# Reading the interface between a minibinder and a NUDIX hydrolase

The target is a NUDIX hydrolase from Bacillota, possibly a single domain of the full protein. The binder is a helical miniprotein of 67 residues.

Target sequence: MRVANSLLLKDDKILLLFKQSRQKWFLPGGKAEFSENVLQTGCREFFEETGLKLQNVELGAVTTVVVEEESNQKEWMLYTIKGTDATGVLNKVNREGTLEWHDIDKIDELPMFEGDRFIIKHLISHNGPMVSTQFYTPSYDLIKIISSYDVTVEAAI

Starting binder: NEDEGLTDDEKMYKRIVRRAKAFIANGGNPSDLATVVDPNEVDYLIMMGNVSAEQIKILEMINKMLQ

This is the structural model for those sequences.
């Protein structure tokens, strides 16, 4: 299963979606459709959810998301797209929640999944792609992240 | 379907619930639910999908059957 989300960084702000169902901030995104590449998915889902067409789009992160379960291994691929401009008119209200611009300096203060915070904090200062694996409990608590930094340290041993 | 105003996640939710209900209604054993419902899609929707709190509760019930 391939999932894409998108980070729009403009004027030291990022656009996030507050999902009332989870009381958390998310990057807009969704599942890839048949025949789409992940850039197409990220841009399409972003437009559908925000009304904005991303510009200057690059692949920012490739994340394997793992939910550890005793009887089954559950995983999907999450692709985070980075854009630095957009066209169109922001639709601040949608059925999924409320869209708001947030200062990059306030990311640590926002309720969100820690794996999403990790990706966002990397992409604020870097272009992609960052490659990582994120491990979650069945209750979706983050256990650990294995990133390119961790792989580099292990390979030196 | 986008023409109906449904998101891809809403379509996925409806498909999962429809298949789970039909499987059980036809005498399917809940322990075999993974033959008609993708456990990865269920976890994706619970964790990050564009679904309501009420829909998450239903998905959590389905997820328990998949375990």
């Amino acid at each position: 299963m391939r999932v894409a989300n998108s980070l729009l960084l403009k004027d030291d702000k990022i656009l996030l979606l507050f999902k009332q169902s989870r009381q958390k901030w998310f990057l807009p995104g969704g599942k890839a459709e048949f025949s789409e590449n992940v850039l197409q998915t990220g841009c399409r889902e972003f437009f559908e959810e925000t009304g904005l067409k991303l510009q200057n789009v690059e692949l920012g992160a490739v994340t394997t998301v793992v939910v550890e379960e005793e009887s089954n291994q559950k995983e999907w691929m999450l692709y985070t797209i980075k854009g630095t401009d957009a066209t169109g008119v922001l639709n601040k209200v949608n059925r999924e929640g409320t869209l708001e611009w947030h200062d990059i300096d306030k990311i640590d203060e926002l309720p969100m999944f820690e794996g999403d915070r990790f990706i966002i904090k990397h992409l604020i200062s870097h272009n992609g792609p960052m490659v990582s694996t994120q491990f979650y409990t069945p209750s979706y608590d983050l256990i650990k992240i294995i990133s390119s930094y961790d792989v580099t340290v292990e390979a030196a041993i | 379907n986008e023409d109906e105003g449904l998101t891809d996640d809403e379509k996925m939710y409806k498909r999962i619930v429809r298949r789970a209900k039909a499987f059980i209604a036809n005498g399917g054993n809940p322990s075999d639910l993974a033959t008609v419902v993708d456990p990865n899609e269920v976890d994706y929707l619970i964790m990050m999908g564009n679904v309501s709190a009420e829909q998450i509760k239903i998905l959590e019930m389905i997820n328990k059957m998949l375990q």

The site on the target combines strand residues such as V3, K31 and W76, loop residues such as M1, R22, K74 and Y140, and the helical glutamates E45 and E49. No affinity experiments underlie what follows: structures and outcomes alike are predictions.

Each mutant is compared with the reference, the best design so far, which at first is the starting binder. Replacements always name binder residues.

## 1. P39Y and Q67Y

Binder P39, in helix 2, rests against target K74, and the terminal Q67 hydrogen-bonds to target E69. The predicted verdict on this mutant is an equivalent binder, so the reference stays.

Both tyrosines keep those partners, and Y67 also lies against E69, while binder L66 loses its backbone hydrogen bond to target N72. Extra bulk seems to offer little here.

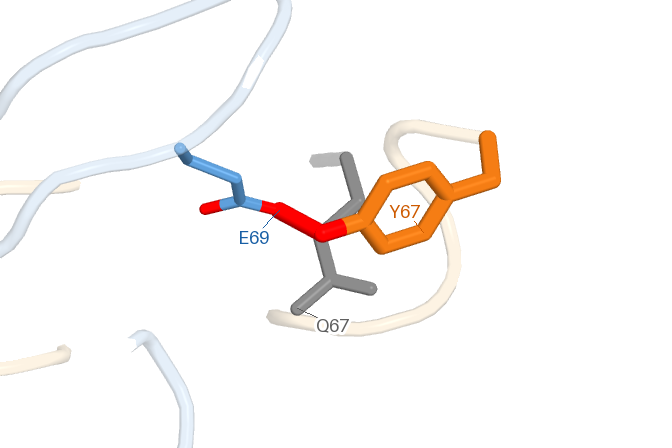
Q67Y beside target E69, with the old binder laid onto the new pose, the old side chain gray, the new one orange and the target residue blue. In every panel, a dashed line is a polar contact in that particular model; the description keeps to bonds found in a majority of the models.

## 2. E2D and M61A

Neither E2, in the binder's opening loop, nor M61, in helix 3, touches the target consistently. In the model, this mutant seems to bind about as strongly as the reference, which is retained.

D2 and A61 find no lasting partner either, which probably explains the indifference.

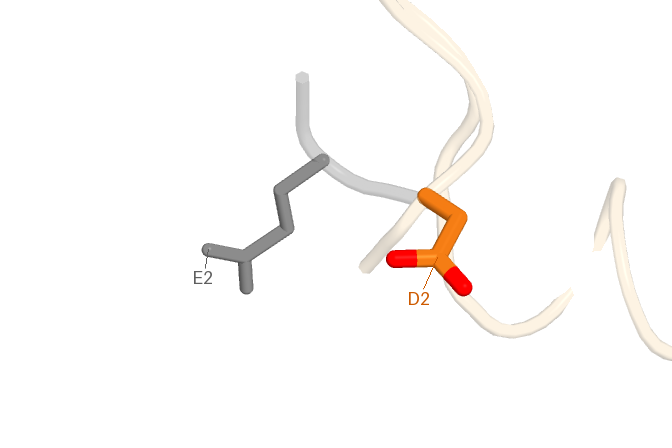
E2D, with the old binder laid onto the new pose and no target residue near enough to draw.

## 3. R15H and Y44L

Binder R15, in helix 1, has no regular target partner, whereas Y44, in helix 2, lies against target M1, V3 and W76. Bearing both replacements, the binder is predicted to bind with much the same strength, and neither is kept.

L44 reaches the same residues, suggesting that this nonpolar patch does not require an aromatic ring. Elsewhere, binder G5 and A53 lose contact with target R95 and S21, respectively.

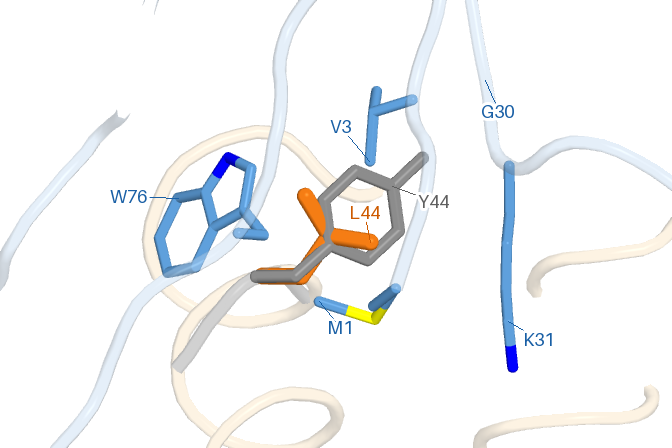
Y44L among target M1, V3, G30, K31 and W76.

## 4. D8E and M47Q

Binder D8, in helix 1, sits near the like charges of target E33 and E45. M47, in helix 2, nestles among target W76, F113, Y136 and Y140. With these replacements, affinity is expected to decrease, so the reference stands.

E8 remains beside E33. Q47 preserves a backbone hydrogen bond to target R22 but, of the aromatic cluster, touches only Y140. A polar amide plausibly suits those rings less than methionine does, although neither replacement is tested alone.

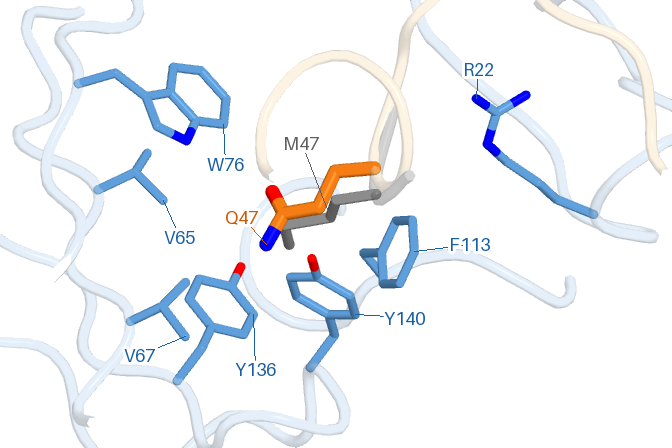
M47Q with target R22, W76, F113, Y136 and Y140.

## 5. D9L and E41K

Binder D9, in helix 1, only grazes target K31, and E41, in helix 2, just brushes target M1. One would expect this mutant to bind far more weakly than the reference, and it is set aside.

The complex cannot be modelled reliably, so there are no new contacts to interpret. Both replacements make the binder more positive, which might be unfavorable near K31.

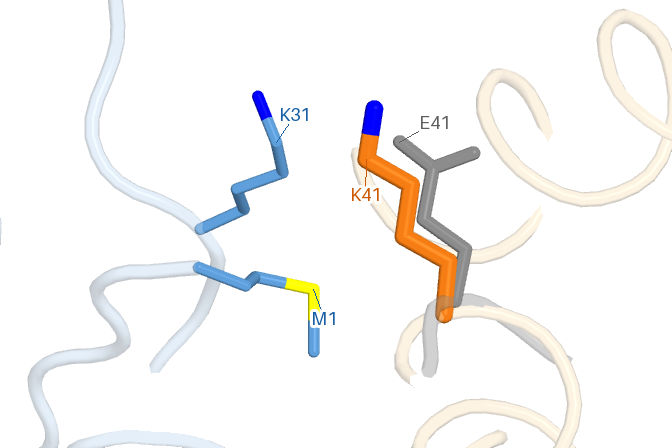
E41K in the double mutant, with target M1 and K31.

## 6. E41K

Here binder E41, at the fringe of target M1, is replaced alone. Predicted affinity stands about level with that of the reference, which remains in place.

K41 still skims M1, and binder M48 loses contact with target F26. The previous large loss therefore points to D9L, alone or in combination with E41K, though the faint contact of D9 hardly explains it.

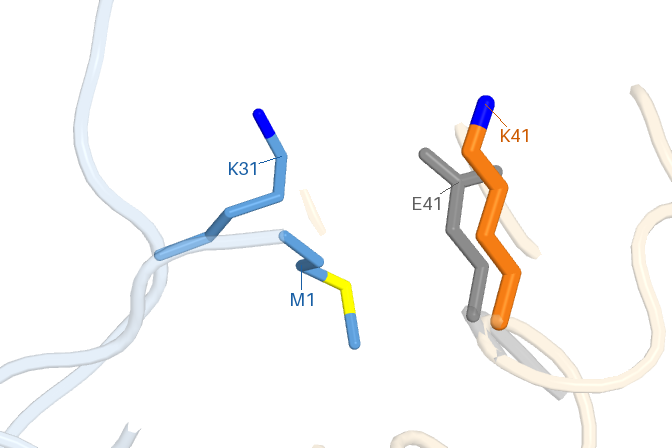
E41K alone, with target M1 and K31.

## 7. Y44R and N50K

Binder Y44 covers target M1, V3 and W76. N50, in the loop after helix 2, hydrogen-bonds to target K19 and E49 and touches E96. The computed verdict is an improved binder, and this mutant becomes the reference.

K50 forms salt bridges with target E45 and E49. R44 keeps the tyrosine's partners and adds target K31, a like charge. Placing lysine among glutamates is the likelier benefit, but the two replacements are not separated.

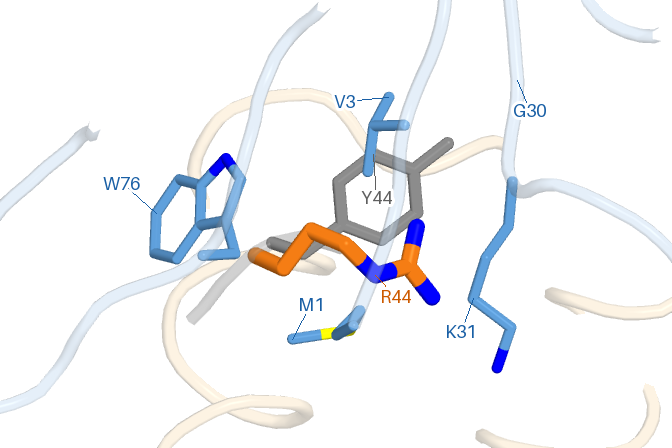
Y44R among target M1, V3, G30, K31 and W76.

## 8. D43L and Q67R

Binder D43, in helix 2, forms a salt bridge with target K74, hydrogen-bonds to Y140 and touches V67 and W76. Binder Q67 now only skirts target E69, S71 and N72. By prediction, this mutant seems to bind less strongly than the reference, and it is dropped.

L43 fits against the same neighbors but can make neither polar interaction, while R67 stays peripheral. Losing the carboxylate is the more plausible cause.

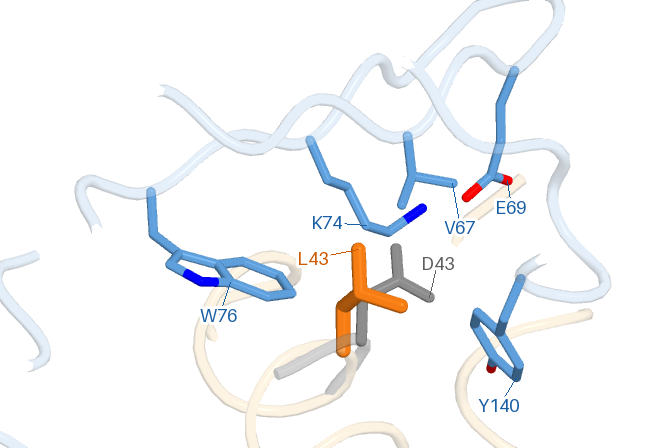
D43L among target V67, E69, K74, W76 and Y140.

## 9. M47I and G49L

Binder M47 occupies the target's aromatic cluster, and both it and the loop residue G49 make backbone hydrogen bonds to target R22. Carrying these replacements, the binder is predicted to bind far less strongly, leaving the reference unchanged.

No dependable binding mode emerges. Branched isoleucine may fit the cluster poorly, or the loop may need glycine's conformational freedom.

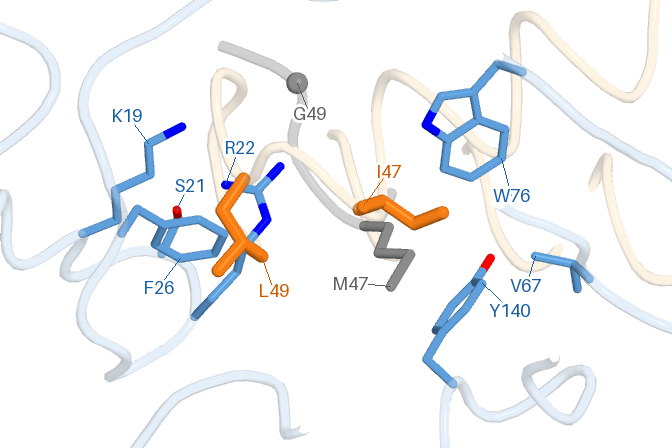
M47I and G49L laid onto the earlier design's pose, near target K19, R22, F26, W76 and Y140.

## 10. K50R

Binder K50 pairs with target E45 and E49 and leans on E96. With arginine in its place, affinity is expected to fall sharply, so lysine stays.

R50 keeps the E96 contact but lacks the salt bridges in this model, and binder R44 parts from target W76. Positive charge alone appears insufficient: the broad guanidinium group may fit less well than lysine's compact ammonium group.

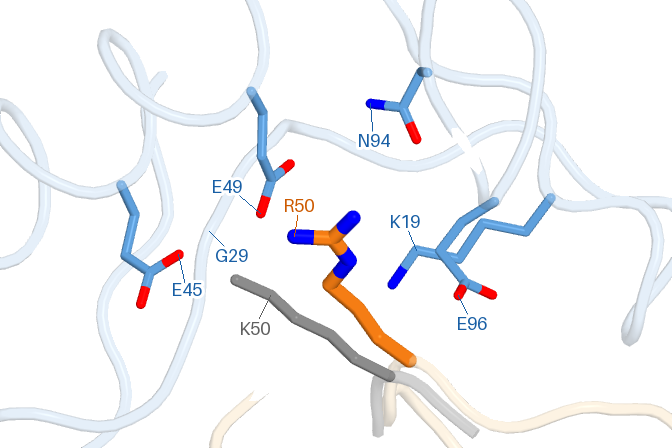
K50R with target K19, G29, E45, E49, N94 and E96.

## 11. P39E

Binder P39 sits against target K74. One would expect the glutamate mutant to bind about as tightly as the reference, and it is not carried forward.

E39 still touches K74 and adds a hydrogen bond to target N72, while binder N63 switches its hydrogen bond from target K74 to Y140. As with tyrosine earlier, position 39 looks permissive.

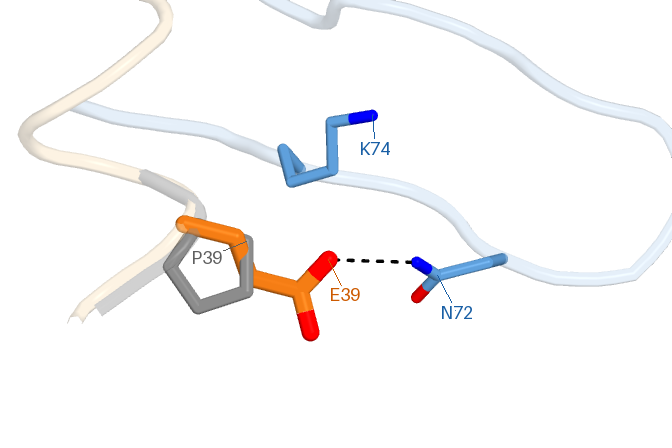
P39E beside target N72 and K74.

## 12. K50R and I56V

Binder K50 bridges target E45 and E49, and I56, in helix 3, rests on target R22. Predicted affinity after these replacements stands far below that of the reference, and both are discarded.

V56 still meets R22. This time R50 forms salt bridges with target E45, E48, E49 and E96, so missing ion pairs cannot be the general explanation for arginine's results. Binder M47 loses its backbone bond to R22 and binder M48 leaves target W76. As in mutant 10, binder V51 gains a backbone bond to target S21, hinting that arginine shifts the surrounding loop.

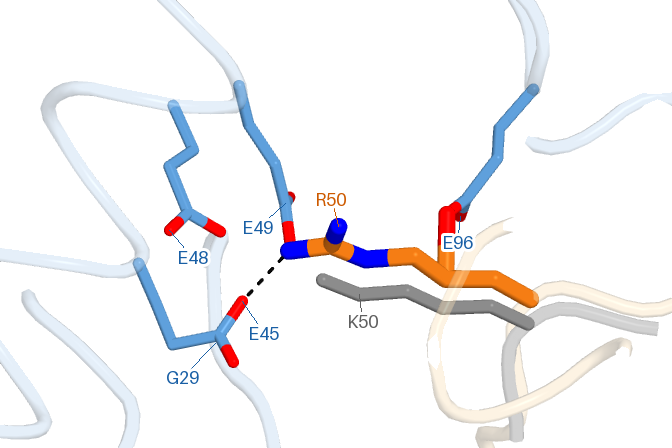
K50R with target G29, E45, E48, E49 and E96.

## 13. L45F and K50R

Binder L45, in helix 2, hydrogen-bonds through its backbone to target R22, while K50 engages the target's glutamates. The predicted verdict is a severely impaired binder, and the reference holds.

The binder's placement is too uncertain to read contacts from. Since K50R alone produces a large loss, nothing firm follows about L45F.

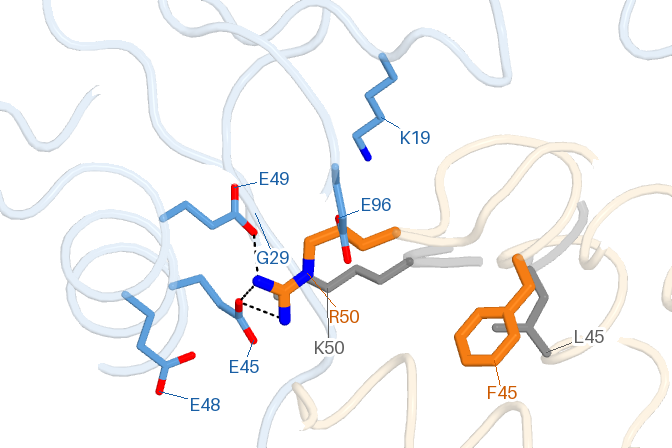
K50R and L45F, with target K19, G29, E45, E48, E49 and E96.

## 14. N40M and D43E

Binder N40, in helix 2, touches target K74 and hydrogen-bonds to the backbone of E75. Binder D43 makes polar links to target K74 and Y140. This mutant seems, in the model, to bind about as strongly as the reference, which is kept.

M40 gives up the hydrogen bond and lies against target M1, K74 and E75. E43 preserves the salt bridge and hydrogen bond despite approaching the like charge of target E69, consistent with a need for a carboxylate here.

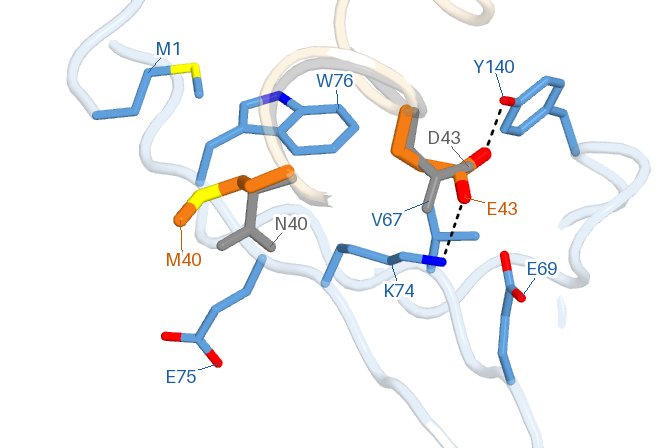
D43E and N40M with target M1, E69, K74, E75, W76 and Y140.

## 15. D43M and I56Y

Binder D43 engages target K74 and Y140, and I56 lies on target R22. With both replaced, the binder is predicted to bind far less strongly, and the mutant is set aside.

The model offers no trustworthy arrangement of the complex. Methionine removes the carboxylate, as leucine did, and tyrosine might crowd R22, but their contributions cannot be separated.

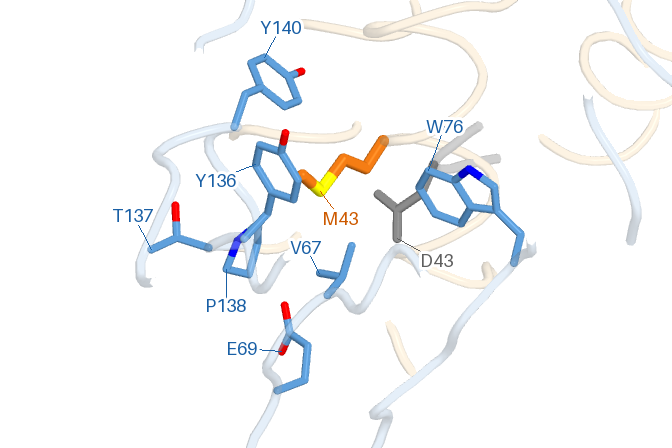
D43M near target V67, E69, W76, Y136, P138 and Y140.

## 16. N40V

Binder N40 contacts target K74 and the backbone of E75. With valine there, affinity is expected to increase, and this mutant becomes the reference.

V40 sits against target M1 and K74 without the E75 hydrogen bond. Binder Q67 settles against target E69, while binder N63 loses its bond to K74. A compact nonpolar group may suit this spot. The longer methionine also reaches M1 without a gain, though it is tested only alongside D43E.

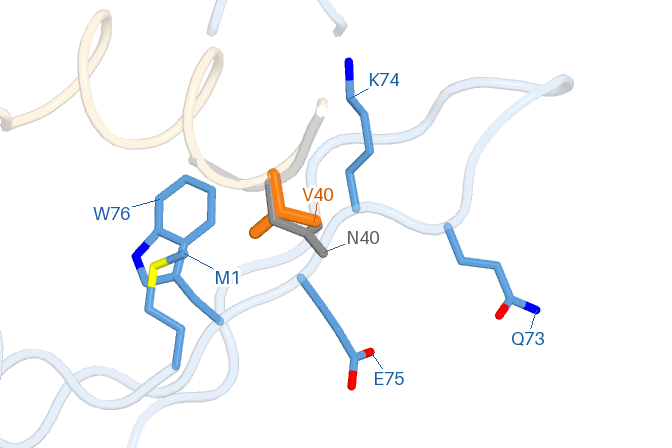
N40V among target M1, Q73, K74, E75 and W76.

## 17. R44Y and L66M

Binder R44 lies across target M1, V3, W76 and the similarly charged K31. L66, in helix 3, makes a backbone hydrogen bond to target N72. One would expect this mutant to bind more tightly, and it takes over as the reference.

Y44, the starting residue restored, touches target M1, V3, G30 and K31 and hydrogen-bonds to the K31 backbone. The M66 backbone bonds to target S71 as well as N72, and binder K50 gains a bond to the backbone of target G29. Relief of repulsion near K31 may contribute, but neither replacement is isolated.

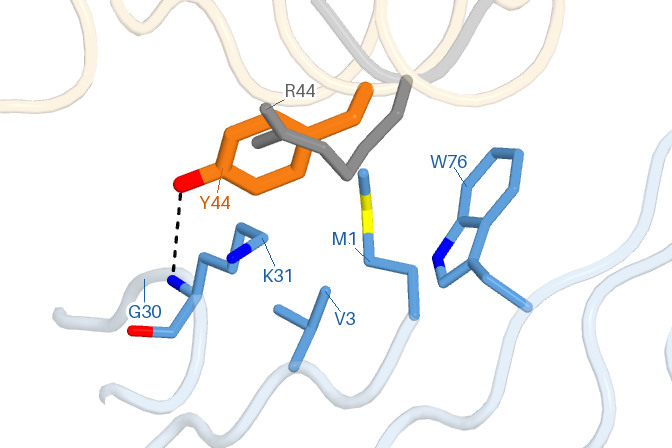
R44Y among target M1, V3, G30, K31 and W76.

## 18. L6F and E60Q

Binder L6, in the opening loop, only brushes target R95, and E60, in helix 3, scarcely reaches target R22. Computed affinity after these replacements stands roughly level with that of the reference, so neither is adopted.

F6 has no persistent target contact, Q60 stays at the edge of R22, and binder V40 regains contact with target K74. Both replaced positions seem too peripheral to matter much.

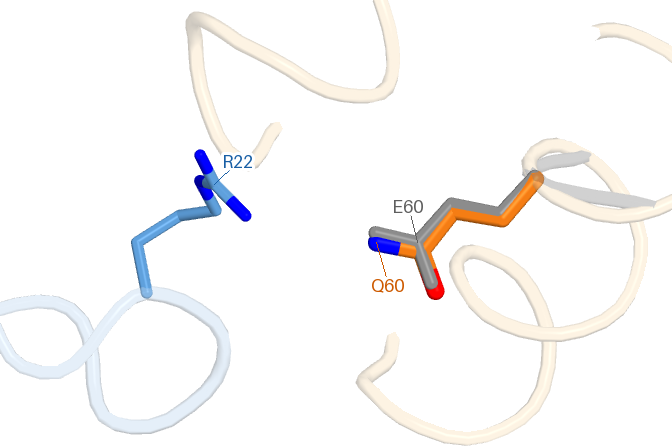
E60Q beside target R22.

## The best design and what the target favors

Mutant 17 is the best design overall and is predicted to bind far better than the start. It differs from the start by N40V, N50K and L66M, with position 44 back at tyrosine.

Final binder: NEDEGLTDDEKMYKRIVRRAKAFIANGGNPSDLATVVDPVEVDYLIMMGKVSAEQIKILEMINKMMQ

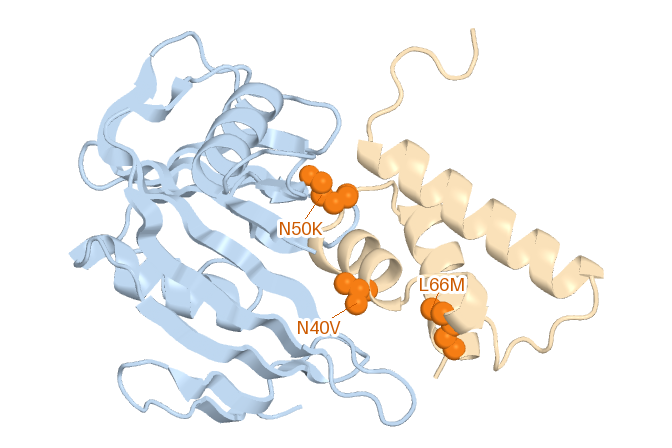
The whole final complex, with the target pale blue, the binder pale orange and side chains that differ from the start as orange spheres.

The predictions favor an interface carried by the binder's helix 2 and the loop after it. Along the helix, they favor a compact nonpolar residue at 40 against target M1, a carboxylate at 43 for target K74 and Y140, and methionine at 47 within the target's aromatic cluster. Tyrosine suits position 44, beside target M1, V3 and K31, although leucine appears tolerated. In the loop, they favor lysine at 50, which in the final model pairs with target E49 and E96. Methionine at 66 belongs to the best design, but its own contribution is unknown.

The clearest thing to avoid is arginine at binder position 50, conservative though it looks. Paired replacements also argue, less directly, against nonpolar residues at 43, glutamine or isoleucine at 47, and leucine in place of G49 or D9. The replacements tried at binder positions 2, 6, 39, 60 and 61 leave predicted affinity about where it was.